The starting design is an antibody Fv modelled against a BrnT family toxin, with both chains touching the target.

Target sequence: MEFEWDEAKDRANRAKHGIGFEEAARVFLAAHVTVAARPGPDGEARWKVLGPLKRGMIAAVIHTDRQGRIRIISARPAKRRERRIYYGTDSPGQT

Starting design: VH: QVQLQESGPGLVKPSETLSLTCTVSGFSVSDYLLHWVRQAPGKGLEWLGVIYYEGRTKYNTPFTSRLTISVDTSKNQFSLKLSSVTAADTAVYYCARSDHPYIAHWGQGTLVTVSS VL: EIVLTQSPDFQSVTPKEKVTITCRASQSLSLNLHWYQQKPDQSPKLLIKHISTLVSGIPSRFSGSGSGTDFTLTINSLEAEDAATYYCQQSVFPPWTFGQGTKLEIK

Numbering runs sequentially along each chain, not by an antibody scheme, and binder residues are marked heavy or light. Heavy Leu33, Tyr52 and Tyr53 cover target Leu29 to Ala31, while heavy His100 sits among target Phe28, His63 and Ile70. The light chain's loops lie along target Val33 to Ala36, and light Lys49 forms a salt bridge with target Asp65. All structures and outcomes here are computed predictions, untested by experiment.

## Design 1

Q: Are heavy His100 to Phe and light Ser28 to Arg likely to harm binding?

A: Yes, the predicted harm is large. Heavy His100, in CDR-H3, hydrogen-bonds to target His63, which a phenyl ring cannot do. Light Ser28 only grazes target Ser91 to Gly93. The variant has no reliable pose, so the missing bond is only a possible cause.

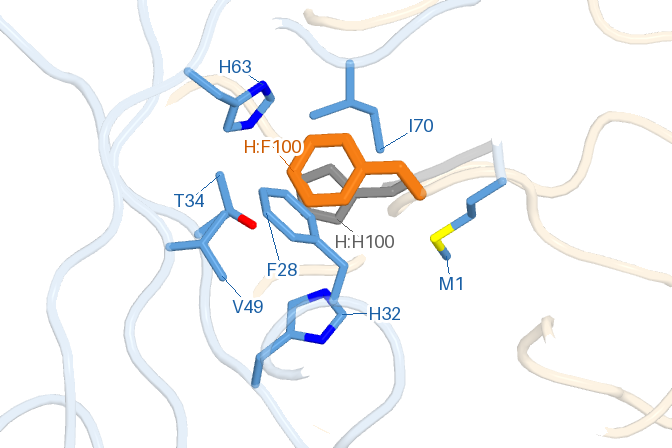
Heavy His100 to Phe near target Phe28, His32 and His63, with the old side chain gray, the new one orange and target residues blue. Only one of the repeated predictions is pictured each time, with dashes for its possible hydrogen bonds; a bond that most other predictions lack is treated as absent in the text.

## Design 2

Q: Does heavy His100 to Pro sacrifice binding strength?

A: Yes, predicted strength falls sharply, and again the binder cannot be placed with confidence. This time the edit stands alone. Proline lacks histidine's hydrogen-bonding ring and restricts the backbone, either of which could matter beside target Phe28 and His63.

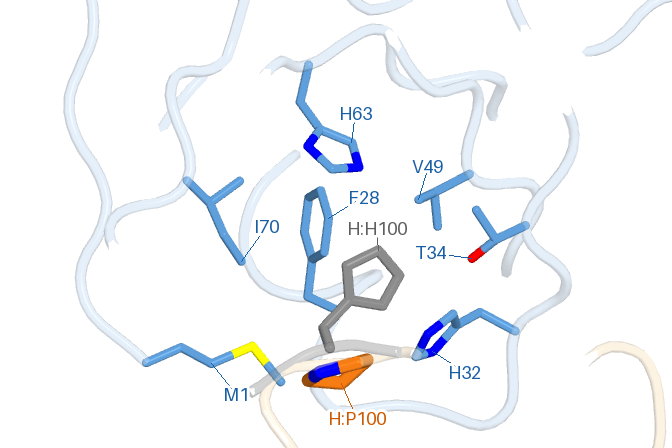
Heavy His100 to Pro, laid onto the earlier pose, near target Phe28, His63 and Ile70.

## Design 3

Q: Would swapping the running best for the heavy Tyr102 to Leu variant improve our hit?

A: No, it is a major predicted setback. Heavy Tyr102 makes no consistent target contact and the variant's pose is uncertain, so contacts do not explain this. The ring may support the shape of CDR-H3.

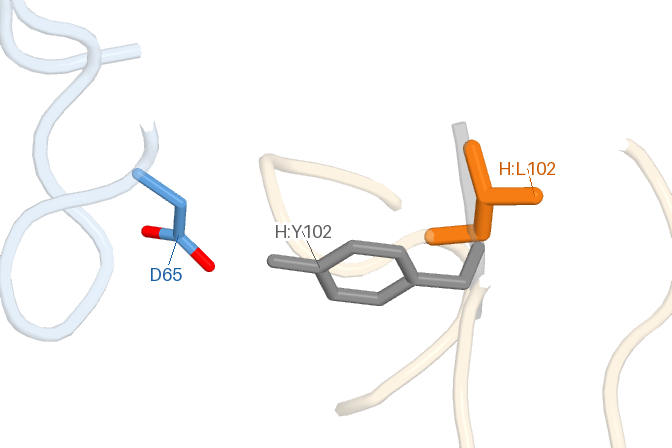
Heavy Tyr102 to Leu, laid onto the earlier pose, with target Asp65.

## Design 4

Q: Up, down or flat: how do heavy Pro101 to Asn and light Phe93 to Arg affect binding?

A: Up, in the prediction, and this becomes the running best. In CDR-L3, light Arg93 keeps phenylalanine's contact with target Val33 and adds a hydrogen bond to the backbone of target Ile85. Arginine's long stem and polar tip suit both jobs. Heavy Asn101, like the proline, only brushes the target, but either edit could contribute.

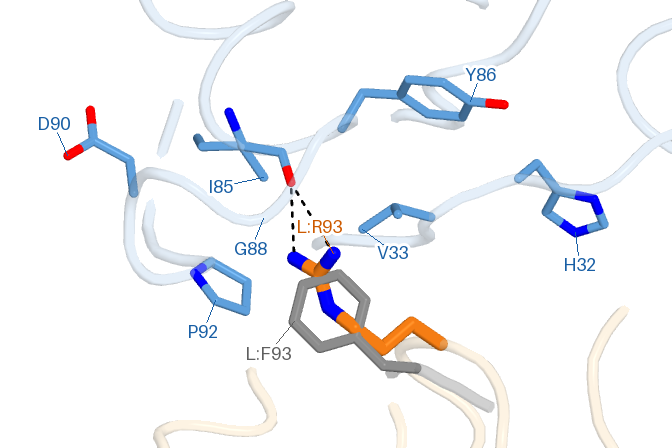
Light Phe93 to Arg near target Val33, Ile85 and Tyr86.

## Design 5

Q: Is light Ser30 to Tyr likely to harm binding?

A: No, a large benefit is predicted, and the edit is carried forward. In the running best, this CDR-L1 serine rests against target Ala36. Tyrosine instead reaches target Val35 and Ile85, probably covering hydrophobic surface that serine is too small to span. Light Arg93 also gains a hydrogen bond to the backbone of target Tyr86, while light Leu31 leaves target Ala36.

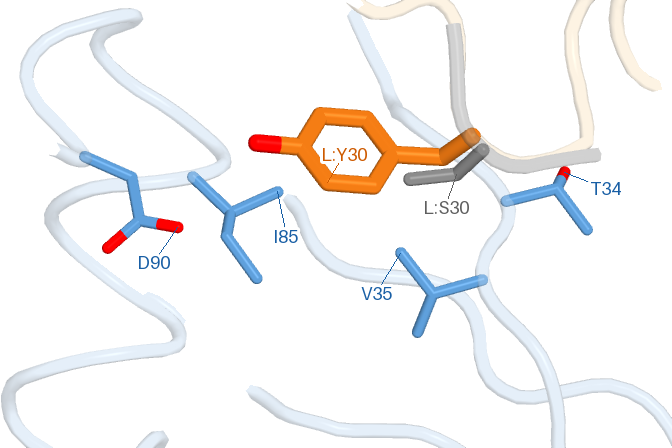
Light Ser30 to Tyr near target Val35 and Ile85, with the old binder laid onto the new pose.

## Design 6

Q: Does heavy Leu33 to Met sacrifice binding strength?

A: No, predicted strength is about the same, and the edit is not kept. Methionine retains this CDR-H1 position's contact with target Leu29 and adds target Ala30. Hydrogen bonds to the backbones of target Met1 and Tyr86 disappear elsewhere, perhaps offsetting the extra packing.

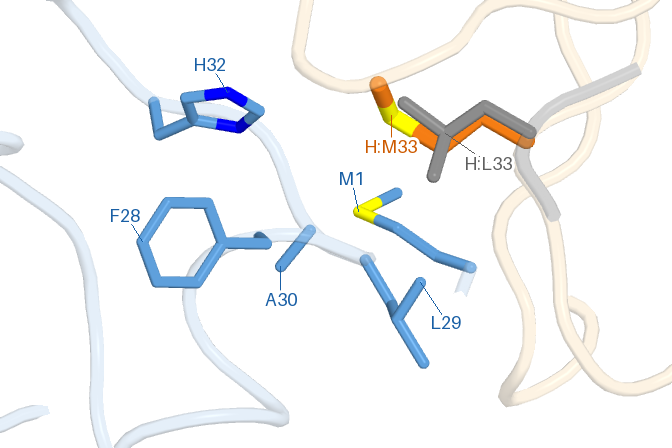
Heavy Leu33 to Met beside target Leu29 and Ala30.

## Design 7

Q: Would adopting heavy Glu54 to Gly and light Val92 to Tyr improve on the running best?

A: Yes, an improvement is predicted, and both edits are kept. Light Val92 meets only target Val33, whereas tyrosine also lies against target Ile85 and hydrogen-bonds to its backbone. Light Tyr30 gains a hydrogen bond to target Asp90, and light Leu31 returns to target Ala36. Heavy position 54 has no lasting contact either way, though its contribution cannot be separated.

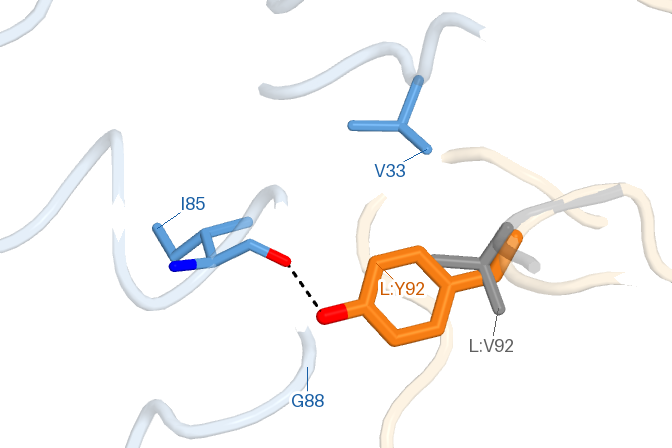
Light Val92 to Tyr near target Val33, Ile85 and Gly88.

## Design 8

Q: Up, down or flat: how do heavy Tyr53 to Arg and light Leu31 to Ile affect binding?

A: Down, by a wide predicted margin. Heavy Arg53 preserves the contacts with target Leu29. Light Ile31 trades target Ala36 for Trp47 and loses leucine's backbone hydrogen bond with target Thr34, and light His50 loses its bond to that threonine too. Isoleucine's branching near the backbone may disturb the fit, or the arginine may be repelled by target Arg26.

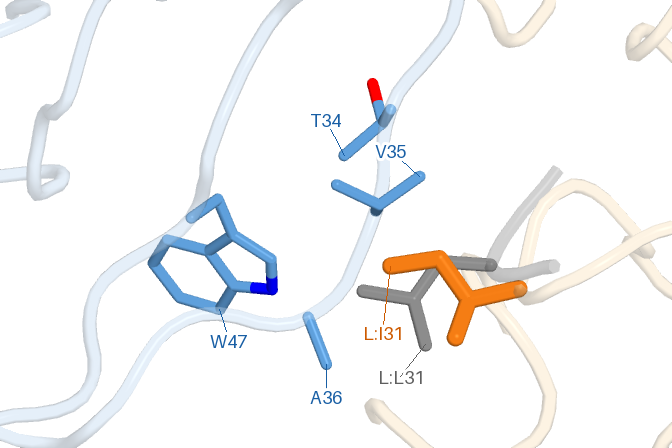
Light Leu31 to Ile among target Thr34, Val35, Ala36 and Trp47.

## Design 9

Q: Are heavy Tyr52 to Glu and light Asn32 to Gly likely to harm binding?

A: Yes, severe harm is predicted. Light Asn32 lies against target Val33 and Thr34 and hydrogen-bonds to the latter's backbone, and glycine gives up nearly all of this. Heavy Glu52 stays on target Ala30 but replaces packing against target Ala31 with a bond to its backbone. The salt bridge to target Asp65 also goes, and new contacts elsewhere apparently fail to compensate.

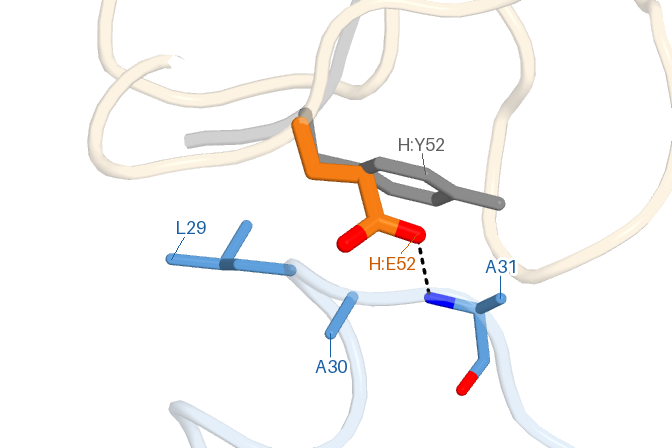
Heavy Tyr52 to Glu beside target Leu29, Ala30 and Ala31.

## Design 10

Q: Do heavy Tyr53 to Asp and light Thr53 to Tyr sacrifice binding strength?

A: No, modelled strength is roughly preserved, and the running best stands. Heavy Asp53 keeps the packing and backbone bond with target Leu29 and adds a salt bridge to target Arg26. Light Tyr53 settles against target Ala45 and Trp47, where threonine hardly reaches. The added contacts bring no clear gain, possibly because they displace favorable interactions with water.

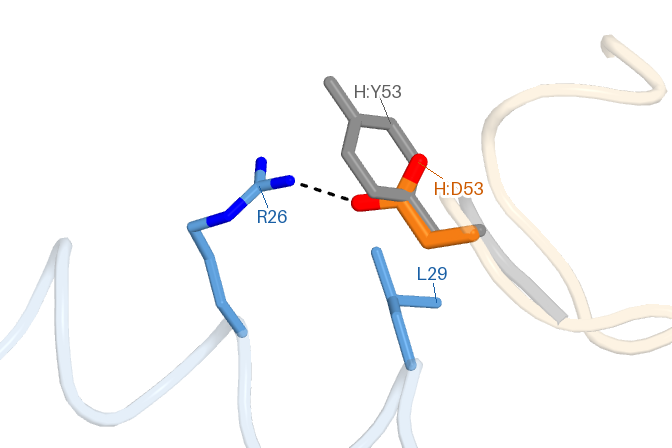
Heavy Tyr53 to Asp with target Arg26 and Leu29.

## Design 11

Q: Would a variant with heavy Tyr53 to Gln and light Asn32 to Ile improve our hit?

A: No, it is a large computed setback. Heavy Gln53 holds target Leu29 as before. Light Ile32 touches target Thr34, Val35 and Trp47 but lacks asparagine's hydrogen bond. The pose shifts, and light Leu31 loses its backbone bond with target Thr34. As in design 9, this suggests the strand needs a polar partner, though neither design isolates light position 32.

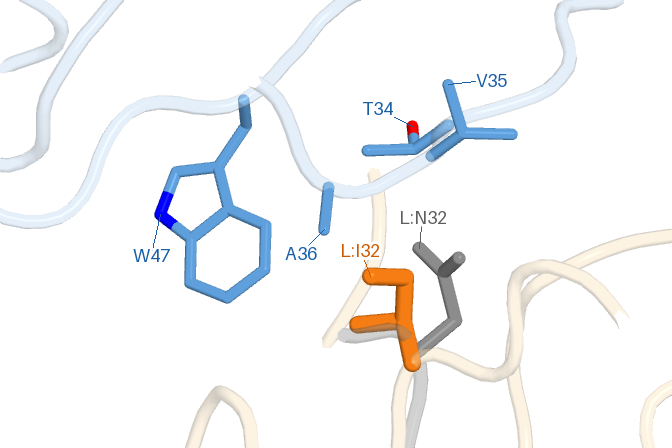
Light Asn32 to Ile near target Thr34, Val35 and Trp47, with the old binder laid onto the new pose.

## Design 12

Q: Up, down or flat: how do heavy Asn101 to Tyr and light Ser91 to Gln affect binding?

A: Steeply down, in the model. Heavy position 101 still rests on target His32, and light position 91 still only skims it. However, heavy His100 loses its hydrogen bonds to target His32 and His63, and light His50 its bond to target Thr34. The larger side chains may crowd this polar network.

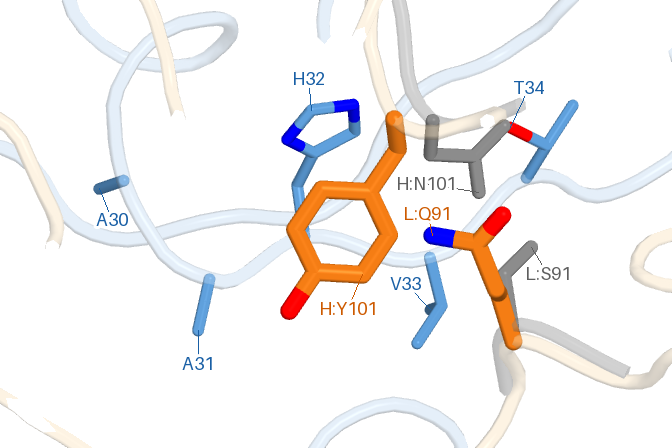
Heavy Asn101 to Tyr and light Ser91 to Gln around target His32, Val33 and Thr34.

## Design 13

Q: Are heavy Tyr52 to Met and heavy Tyr53 to Glu likely to harm binding?

A: No, they are predicted to be about neutral, and neither is kept. Methionine covers target Ala30 and Ala31 as tyrosine does. Glutamate stays against target Leu29, losing the backbone bond but pairing with target Arg26. These CDR-H2 positions do not seem to require aromatic rings.

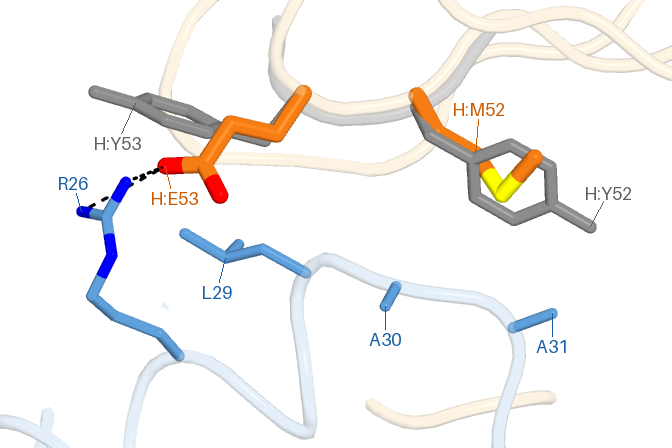
Heavy Tyr52 to Met and heavy Tyr53 to Glu near target Arg26, Leu29, Ala30 and Ala31.

## Design 14

Q: Do heavy His100 to Phe and light Tyr92 to Val sacrifice binding strength?

A: Yes, much predicted strength is lost. Heavy Phe100 packs more widely than histidine, reaching target Thr34 and Val49, but forfeits the hydrogen bonds to target His32 and His63. Light Val92 falls short of target Ile85, and the salt bridge to target Asp65 breaks. Extra packing seems a poor exchange for these interactions, although both edits may share the cost.

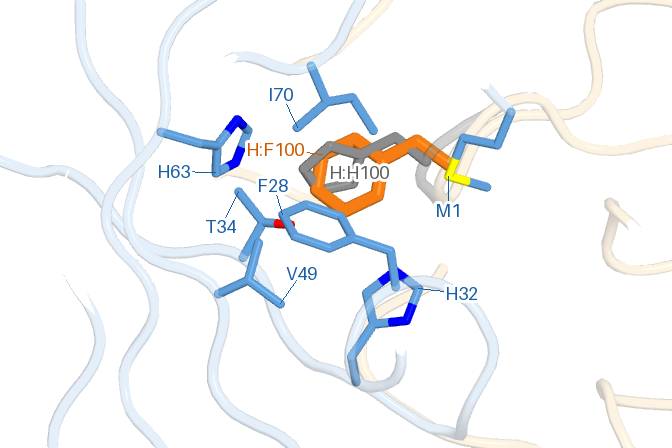
Heavy His100 to Phe among target Phe28, His32, Thr34, Val49 and His63.

## Design 15

Q: Would adopting light Tyr30 to Gly and light Ser91 to Asp improve on the running best?

A: No, the predicted setback is large. Glycine removes tyrosine's contacts with target Val35, Ile85 and Asp90, while aspartate loses serine's faint touch on target His32 and Val33. Light Leu31 and Asn32 also lose contacts along the target strand. Losing the ring is a plausible cause, given design 5, but the new charge may matter too.

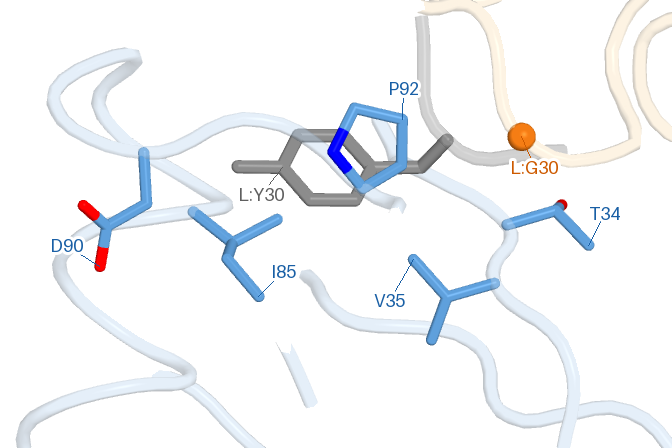
Light Tyr30 to Gly near target Val35, Ile85, Asp90 and Pro92.

## Design 16

Q: Up, down or flat: how do heavy His100 to Gly and light Tyr92 to Ile affect binding?

A: Down, as computed. Heavy Gly100 has no side chain to meet target Phe28 or bond to target His32 and His63. Light Ile92 keeps target Val33 but loses target Ile85. New hydrogen bonds from heavy Asn101 to target Thr34 and from light Arg93 to the target Ile85 backbone may soften the loss.

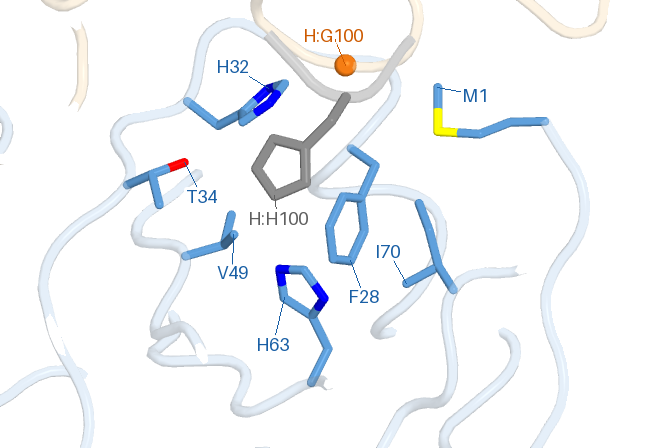
Heavy His100 to Gly near target Phe28, His32 and His63.

## Design 17

Q: Is light Arg93 to Lys likely to harm binding?

A: No, it is predicted to be about neutral, and arginine stays. Light Arg93 now bonds to the backbone of target Tyr87 and lies against target Gly88, while lysine only grazes the latter. Those contacts appear to add little in this setting.

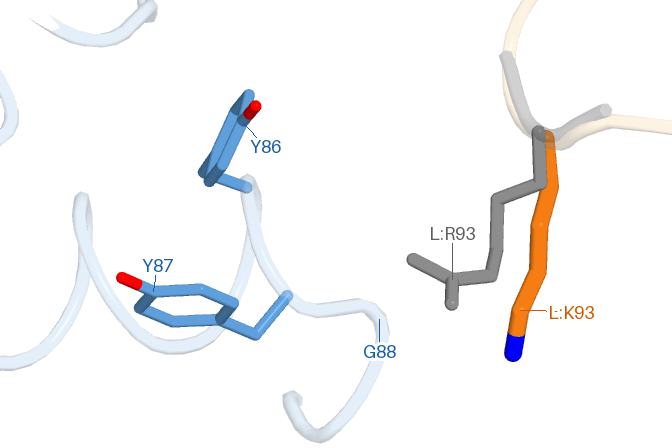
Light Arg93 to Lys beside target Tyr86, Tyr87 and Gly88.

## What this target wants

The overall best is design 7, which ranks far above the start and has a confidently predicted interface. It carries heavy Glu54 to Gly and Pro101 to Asn, with light Ser30 to Tyr, Val92 to Tyr and Phe93 to Arg.

Final design: VH: QVQLQESGPGLVKPSETLSLTCTVSGFSVSDYLLHWVRQAPGKGLEWLGVIYYGGRTKYNTPFTSRLTISVDTSKNQFSLKLSSVTAADTAVYYCARSDHNYIAHWGQGTLVTVSS VL: EIVLTQSPDFQSVTPKEKVTITCRASQSLYLNLHWYQQKPDQSPKLLIKHISTLVSGIPSRFSGSGSGTDFTLTINSLEAEDAATYYCQQSYRPPWTFGQGTKLEIK

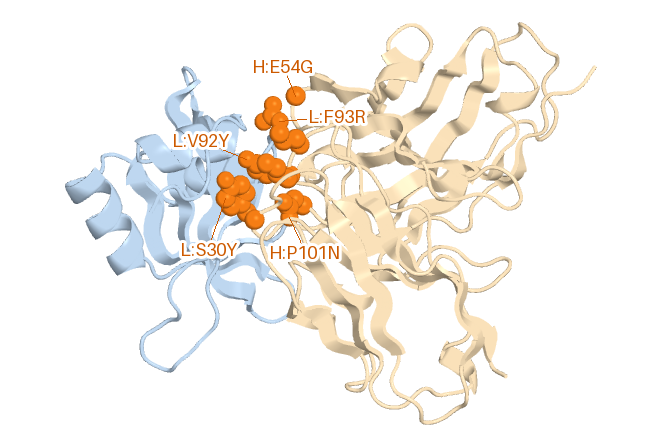
The final complex, with the target pale blue, the binder pale orange and side chains that differ from the start as orange spheres.

The predictions favor tyrosines at light 30 and 92, which cover target Val33, Val35 and Ile85 while also making hydrogen bonds. The evidence is strongest for light 30, where the edit is made alone. They also favor keeping a polar center: heavy His100 bonded to target His32 and His63, and light Leu31, Asn32 and His50 holding target Thr34. Heavy Tyr102 is worth retaining despite its lack of steady contact.

There is more freedom around target Leu29 to Ala31, where methionine at heavy 33 or 52 and an acidic residue at heavy 53 are tolerated in the combinations tried. Light 93 accepts arginine or lysine.

The predictions argue against replacing heavy His100, stripping the rings from light 30 or 92, putting isoleucine at light 31, replacing light Asn32 with glycine or isoleucine, or enlarging heavy 101 and light 91 together. Most of these warnings come from paired edits, but collectively they favor adding packing near target Ile85 while leaving the central hydrogen bonds intact.